# A nanobody against bacterial ribosomal protein bL17, change by change

The starting design was a 125-residue nanobody that lay against bL17, a protein of the bacterial large ribosomal subunit, mainly through CDR3 and the adjoining framework.

Target sequence: MRHKNTTKKLDREKAPRKAMLENLATSLVLYEKIVTTEAKAKTMKPLVEKLITRSKIKSVHNKQQLSQIVPDKKAVQKLLDVLGPRYKERAGGYTRIIKVGPRQGDGAKMVQIELV

Starting design: QVQLQESGGGLVQAGGSLRLSCTTSGFISSIKQMSWFRQAPGEEREFVGAINRKGGKTDYADSVKGRFTISRDNAKNTFYLQMNSLKTEDTAVYYCAAMVRLGSTIYGVIFVIYWGQGTQVTVSS

The two are predicted to dock like this:
């Protein structure tokens, strides 16, 4: 009986959740380490790593693809000019997750996600 | 940027007390929460306790509740961890951490943690 509600909630949050994850990914690109919930970090990790992989080749096409996910122009430029070159010789694994304990209030498991 | 310096670590016998200090500098007005963590050899870094910027709200790990107290001195930009009734399992490197607000979005506030260098606490039997 519970699976129906869980699936429905995920579908209902699809657009706001996607925008939230894109905003978190943008923040990680700009600040290179951020604190968030463990669930959000694990979900955003593949998105950020995809962005870095695409940024390794500096082209109009890749810039347009990055801009569709990352609306912040400074973050797109940092991906192309800084992060892509930094990780050019690395095949994935550009982020790591460090446990930082529970959040005050609700006790949510918090982590720092950061670029290696 | 926020810079953190721990002090007050040392060797103490079980049942004893120790007070750690964490002095903060830099953009301290953006600090939302100060926390203490500890890491024993071969273990993951573990949450010990936290205090919010205004000092009215504290939270502690179950393993230290009733024995450890976090406090602050705003005039000195210093946070303290008072550790009483120390046990050998409290032996660890203790880290001060500051959770700093970077900005706000419609989906929430973005934070980062700054870490101190750590101070060793050794509790002997």

Numbering is sequential along each chain and follows no antibody scheme. CDR3 covered the target's helical residues from A19 to Y31 and met the strand carrying K33, I34 and V35. The binder's F37, F47 and W115 rested on a second target strand at V100 to P102, while its Q33 and D59 reached the target's loop residue Q104.

All structures and outcomes here were computed, not measured. Each trial was built on, and compared with, the best design so far, called the template.

## Trial 1: L102Y/Y107G/I110L

In CDR3, L102 had touched target Y31, Y107 target A19 and M20, and I110 target S27 and I34. The bottom line on L102Y/Y107G/I110L was poorer predicted binding. The binder could no longer be placed reliably. Glycine may have left the helix uncovered, but no change was tested separately.

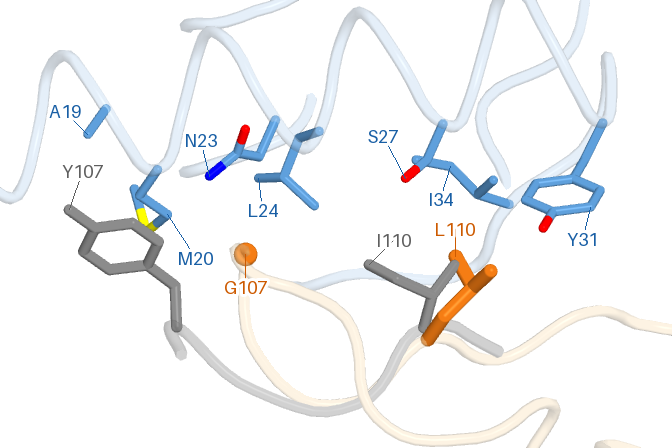
I110L and Y107G near target A19, M20, S27 and I34, with old side chains gray, new ones orange and target residues blue. In every panel, a dashed line is a polar contact in that particular model; the text goes by what most predictions agree on, which may be fewer bonds.

## Trial 2: Y107F

Y107F removed the hydroxyl from the CDR3 ring lying on target A19 and M20. Scoring placed it level with the template, which was retained. Phenylalanine kept both contacts and added target N23, suggesting that the hydroxyl contributed little on this helix.

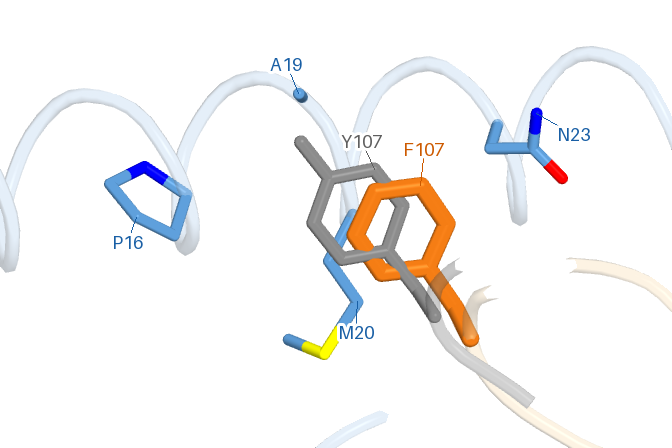
Y107F beside target P16, A19, M20 and N23.

## Trial 3: F111Y

Binder F111 leaned on target V35, and their backbones shared a hydrogen bond. With F111Y, the binder was predicted to bind far better, and this became the template.

Tyrosine kept the V35 interactions and also reached target R103 and M110. Binder K32 now engaged target R103 and Q104, and binder Q33 bonded to the backbone of target P102, although binder V112 and I113 lost interactions with target K33 and Q112, respectively. A ring with a polar tip probably suited the boundary between methionine and arginine, and may have helped CDR1 settle.

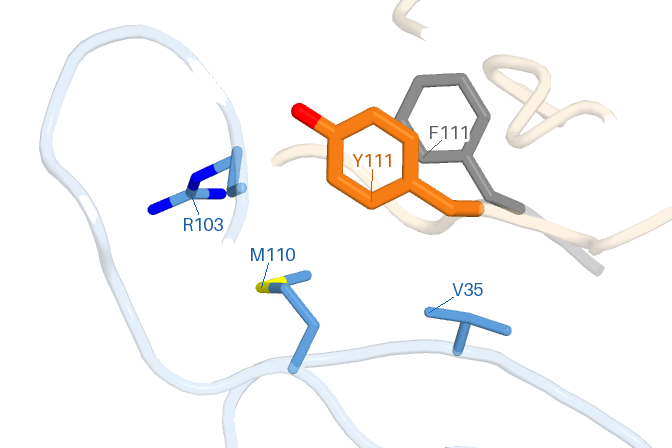
F111Y with target V35, R103 and M110.

## Trial 4: Q33W/K57S/I110Y

Binder Q33 hydrogen-bonded to the target backbone at P102 and Q104, K57 grazed target Q104 and G105, and I110 sat on target L24 and I34. Introducing Q33W/K57S/I110Y severely compromised the predicted affinity. No dependable pose emerged. Tryptophan probably could not reproduce glutamine's bonds, though the other changes may have contributed.

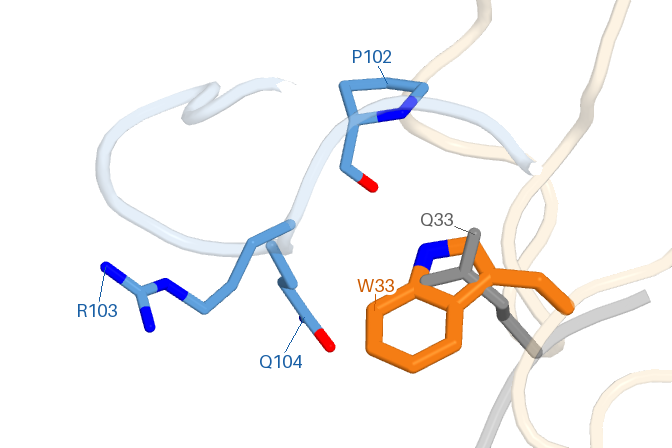
Q33W beside target P102, R103 and Q104.

## Trial 5: D59P

In the template, D59 of CDR2 lay against target P102. The calculations indicated that D59P disfavored complex formation. Proline touched target Q104 instead. New hydrogen bonds formed elsewhere to target Q104 and N23, but binder K32 lost its hold and Q33 lost its bond to target P102. The CDR1 interactions may have been worth more than their replacements.

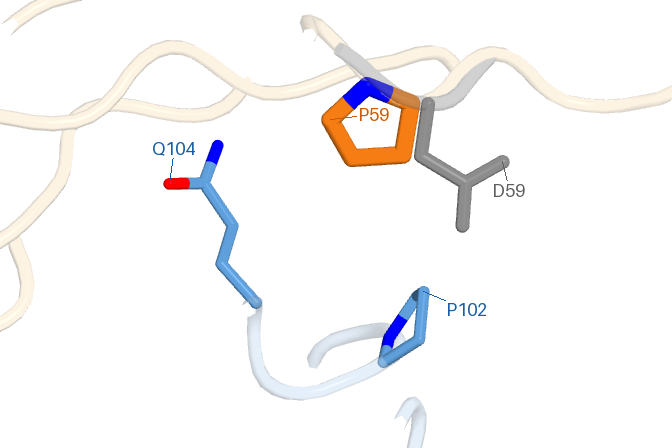
D59P with target P102 and Q104.

## Trial 6: I51H

I51 in CDR2 only brushed target Q104. In the I51H variant, modelled binding was weaker than in the template. Histidine stayed just as peripheral, but despite gains elsewhere, binder K32 disengaged and M99 left target V35. This position usually faces the nanobody core, so a polar ring may have disturbed the interface indirectly.

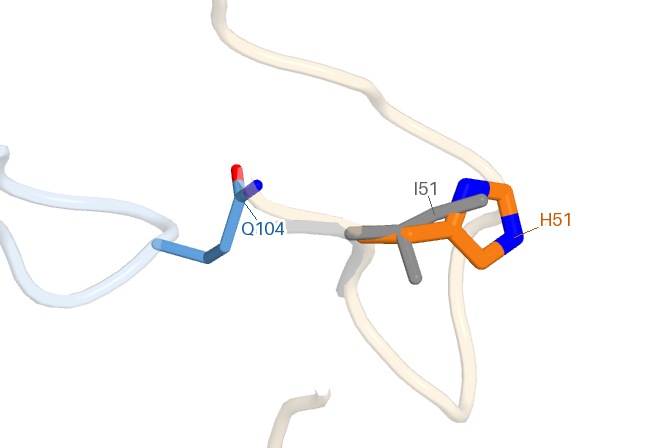
I51H near target Q104.

## Trial 7: M99V

M99, at the base of CDR3, contacted target V35 and M110. The verdict on M99V was much poorer predicted binding. The complex could not be modelled with confidence. Short, branched valine presumably lacked the reach and flexibility that let methionine fit this nonpolar patch.

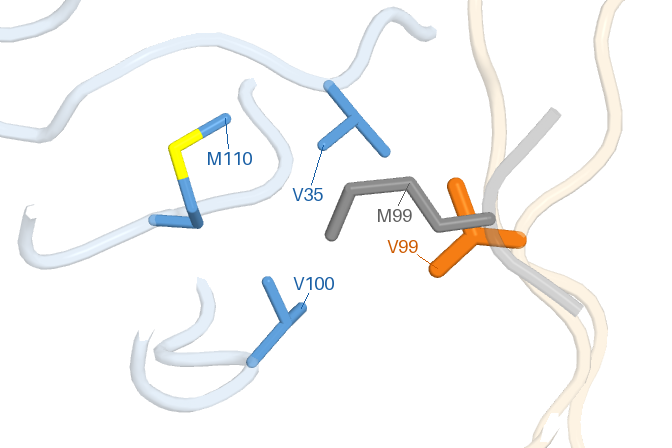
M99V near target V35, V100 and M110.

## Trial 8: Y107W

Y107W enlarged the binder ring resting on target A19 and M20. It scored about level with the template and was not kept. Tryptophan extended to target P16 and N23 and hydrogen-bonded to the P16 backbone. The contacts do not explain why this wider footprint brought no gain.

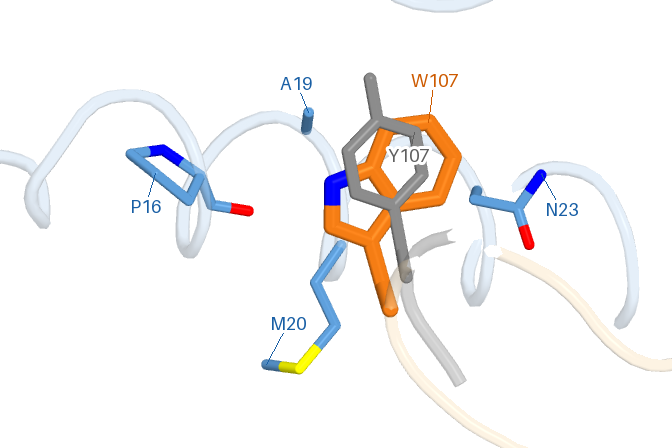
Y107W against target P16, A19, M20 and N23.

## Trial 9: Y111L

Binder Y111 spanned target V35, R103 and M110. With Y111L, the binder was expected to bind far worse. Leucine preserved the V35 contact and backbone bond but reached neither of the other residues, and binder K32 let go of the target. This largely undid the gains of F111Y, supporting the idea that tyrosine helped seat CDR1.

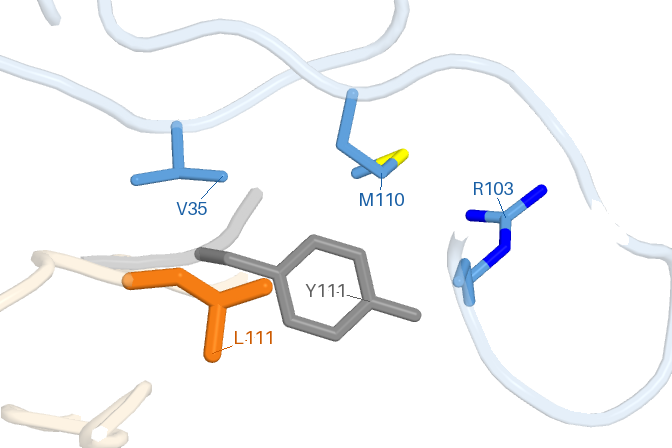
Y111L with target V35, R103 and M110.

## Trial 10: K57Y/Y107K/Y111Q

Binder K57 skimmed target Q104 and G105, Y107 covered target A19 and M20, and Y111 met target V35, R103 and M110. Together, K57Y/Y107K/Y111Q sharply reduced the computed affinity. No trustworthy arrangement was found. Replacing both CDR3 rings with flexible polar chains was a plausible cause, though the effects could not be separated.

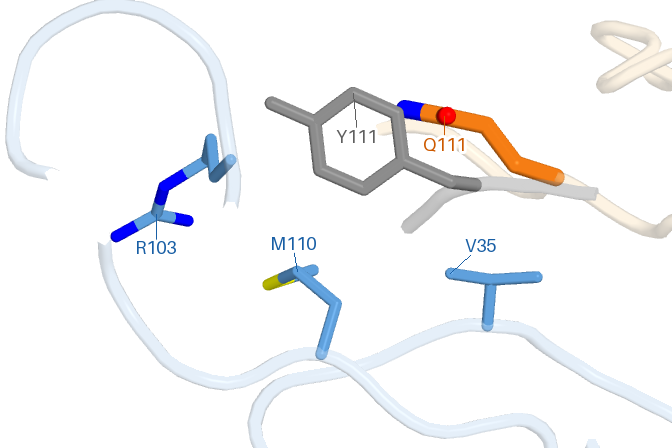
Y111Q near target V35, R103 and M110.

## Trial 11: Q33D/Y111G/V112Y

Binder Q33 bonded to target P102 and Q104, Y111 bridged target V35, R103 and M110, and V112 lightly touched target K33 and V35. By calculation, Q33D/Y111G/V112Y strongly disfavored the complex. The binding mode became uncertain. Glycine removed the ring, and aspartate cannot donate hydrogen bonds as glutamine does, so either could have hurt, as could the bulk at 112.

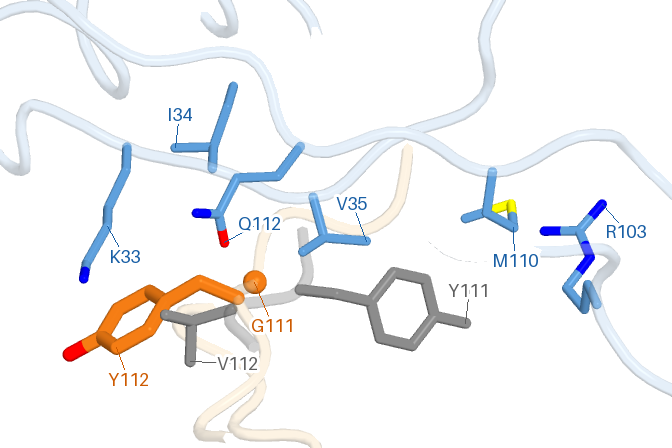
Y111G and V112Y near target K33, V35, R103 and M110.

## Trial 12: G55S

G55 in CDR2 had no lasting contact with the target. The G55S variant was predicted to hold the target more weakly than the template did. Serine found no steady partner either, while binder K32 lost its contacts and Q33 no longer lay against target Q104. The turn may need a backbone shape that favors glycine.

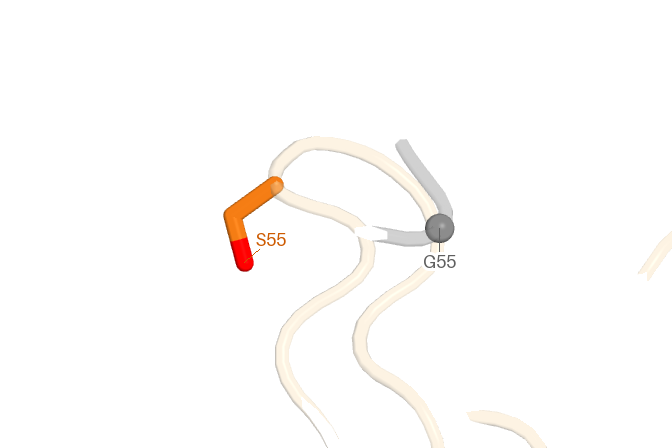
G55S, with the old binder laid onto the new pose and no target residue close enough to draw.

## Trial 13: K57R/L102S/Y111P

Binder K57 lay at the fringe of target Q104 and G105, L102 touched target Y31, and Y111 paired with the backbone of target V35 while reaching R103 and M110. For K57R/L102S/Y111P, the result was far poorer predicted binding. Modelling gave no reliable complex. Proline lacks both an aromatic ring and a backbone NH, making it a likely but unproven culprit.

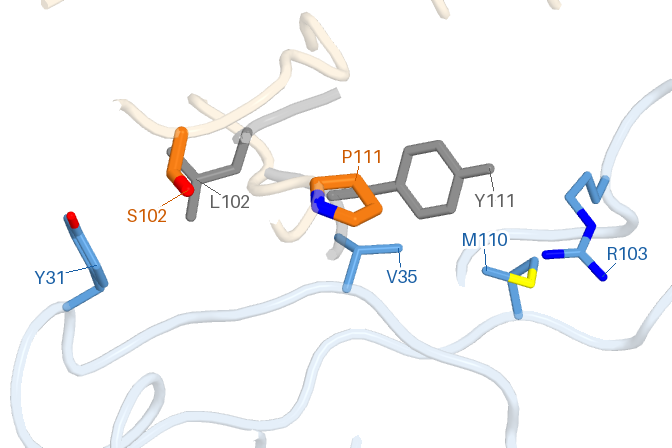
Y111P and L102S near target Y31, V35, R103 and M110.

## Trial 14: K32Y

K32 in CDR1 lay along target R103 and hydrogen-bonded to the backbone of target Q104. Scoring put K32Y far above the template, which it replaced. Tyrosine made the same interactions, and binder A50 gained contact with target Q104. The benefit probably came from the kind of contact: lysine set a positive charge beside arginine, whereas an aromatic ring can stack favorably against it.

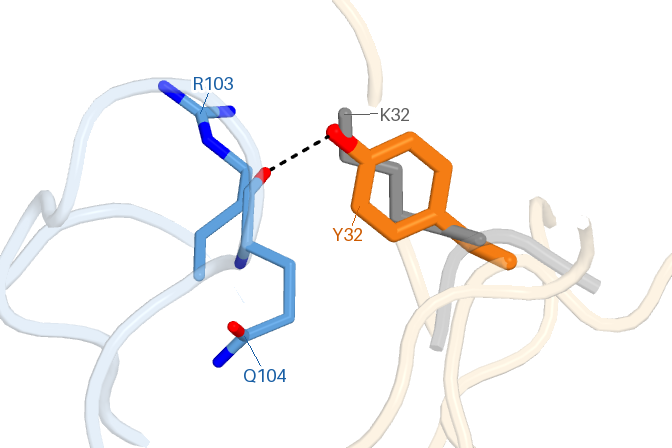
K32Y with target R103 and Q104.

## Trial 15: I110W

Binder I110 rested on the nonpolar target residues L24 and I34. With I110W, the binder was predicted to bind about equally well, so isoleucine stayed. Tryptophan added target Y31 and a hydrogen bond to target S27. However, binder L102 lost target Y31, and Y107 lost target A19 and M20, so gains and losses may have cancelled.

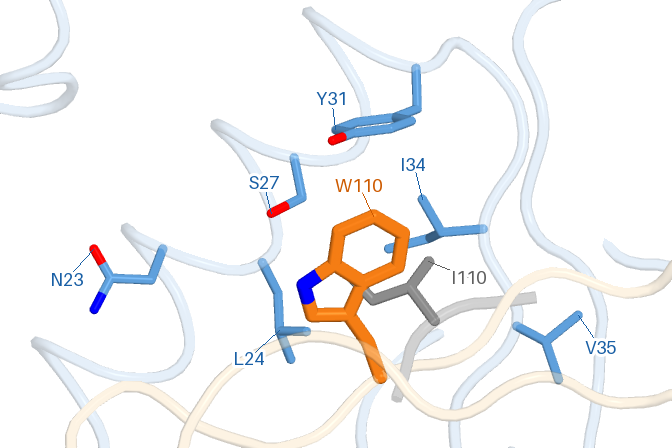
I110W among target L24, S27, Y31 and I34.

## Trial 16: K57S/G103R/Y107F

Binder K57 scarcely reached target Q104 and G105, G103 in CDR3 had no steady partner, and Y107 now covered target A19, M20 and N23. Introducing K57S/G103R/Y107F improved the predicted affinity, and all three changes entered the template.

The binder's new R103 hydrogen-bonded to target S27 and lay against target Y31. Binder F107 kept the helix contacts and bonded through its backbone to target K40, while S57 remained marginal. Arginine's length and polar end plausibly suited this site, but the gain could be credited only to the combination.

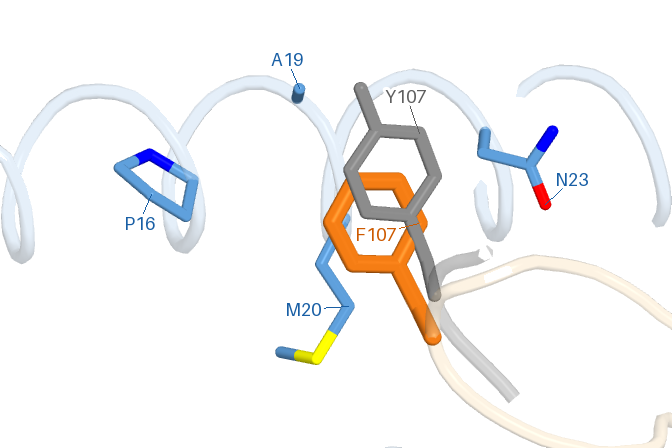
Y107F beside target P16, A19, M20 and N23.

## Trial 17: V112G

Binder V112 made only glancing contact with target K33 and V35. The calculations indicated that V112G was roughly neutral, and it was not carried forward. Glycine just brushed V35, and binder M99 shifted from target R103 to M110. The valine side chain apparently added little.

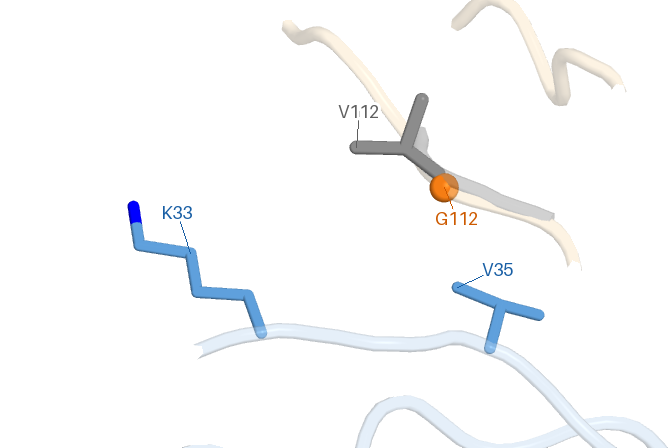
V112G near target K33 and V35.

## Trial 18: L102I

Binder L102 sat against target Y31. In the L102I variant, computed binding was weaker than in the template. Isoleucine kept that contact, and binder F107 and I110 gained contact with target S27. But binder R103 lost its hydrogen bond to S27, F107 left target A19, and M99 left target R103. Branching nearer the backbone probably shifted CDR3.

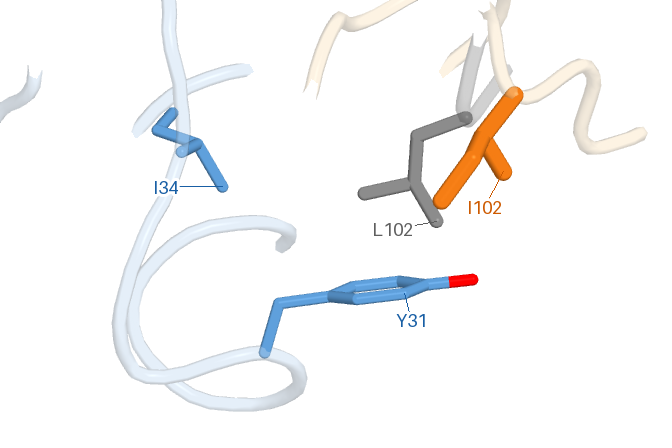
L102I near target Y31 and I34.

## The final design

The best design came from trial 16 and carried K32Y/K57S/G103R/Y107F/F111Y. It was predicted to bind far better than the start, with a confidently modelled interface.

Final design: QVQLQESGGGLVQAGGSLRLSCTTSGFISSIYQMSWFRQAPGEEREFVGAINRKGGSTDYADSVKGRFTISRDNAKNTFYLQMNSLKTEDTAVYYCAAMVRLRSTIFGVIYVIYWGQGTQVTVSS

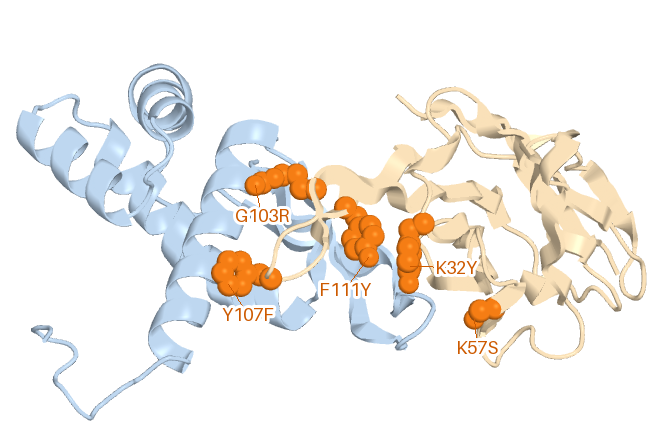
The whole final complex, with the target pale blue, the binder pale orange and side chains that differ from the start as orange spheres.

## What this target wants from a binder

The predictions favored, above all, tyrosines at binder positions 32 and 111, both against target R103. Y111 also covered target M110 and paired its backbone with target V35, while Y32 bonded to the backbone of target Q104. Around them, the favored binder had a hydrogen-bonding glutamine at 33 and a long, flexible nonpolar residue at 99, with F37, F47 and I113 covering target V100 and P102.

Along the target helix, the models favored binder leucine at 102, an aromatic ring at 107 and a hydrophobic residue at 110. Arginine at 103 was supported only as part of a combination. Tryptophan at 107 or 110 offered no predicted advantage, and the side chain at 112 appeared dispensable.

The predictions argued against removing the ring at binder position 111, introducing the beta-branched changes M99V or L102I, and altering CDR2 through I51H, G55S or D59P. Those CDR2 changes all loosened the modelled hold of CDR1 on target R103 and Q104, so even residues with little direct contact deserve care.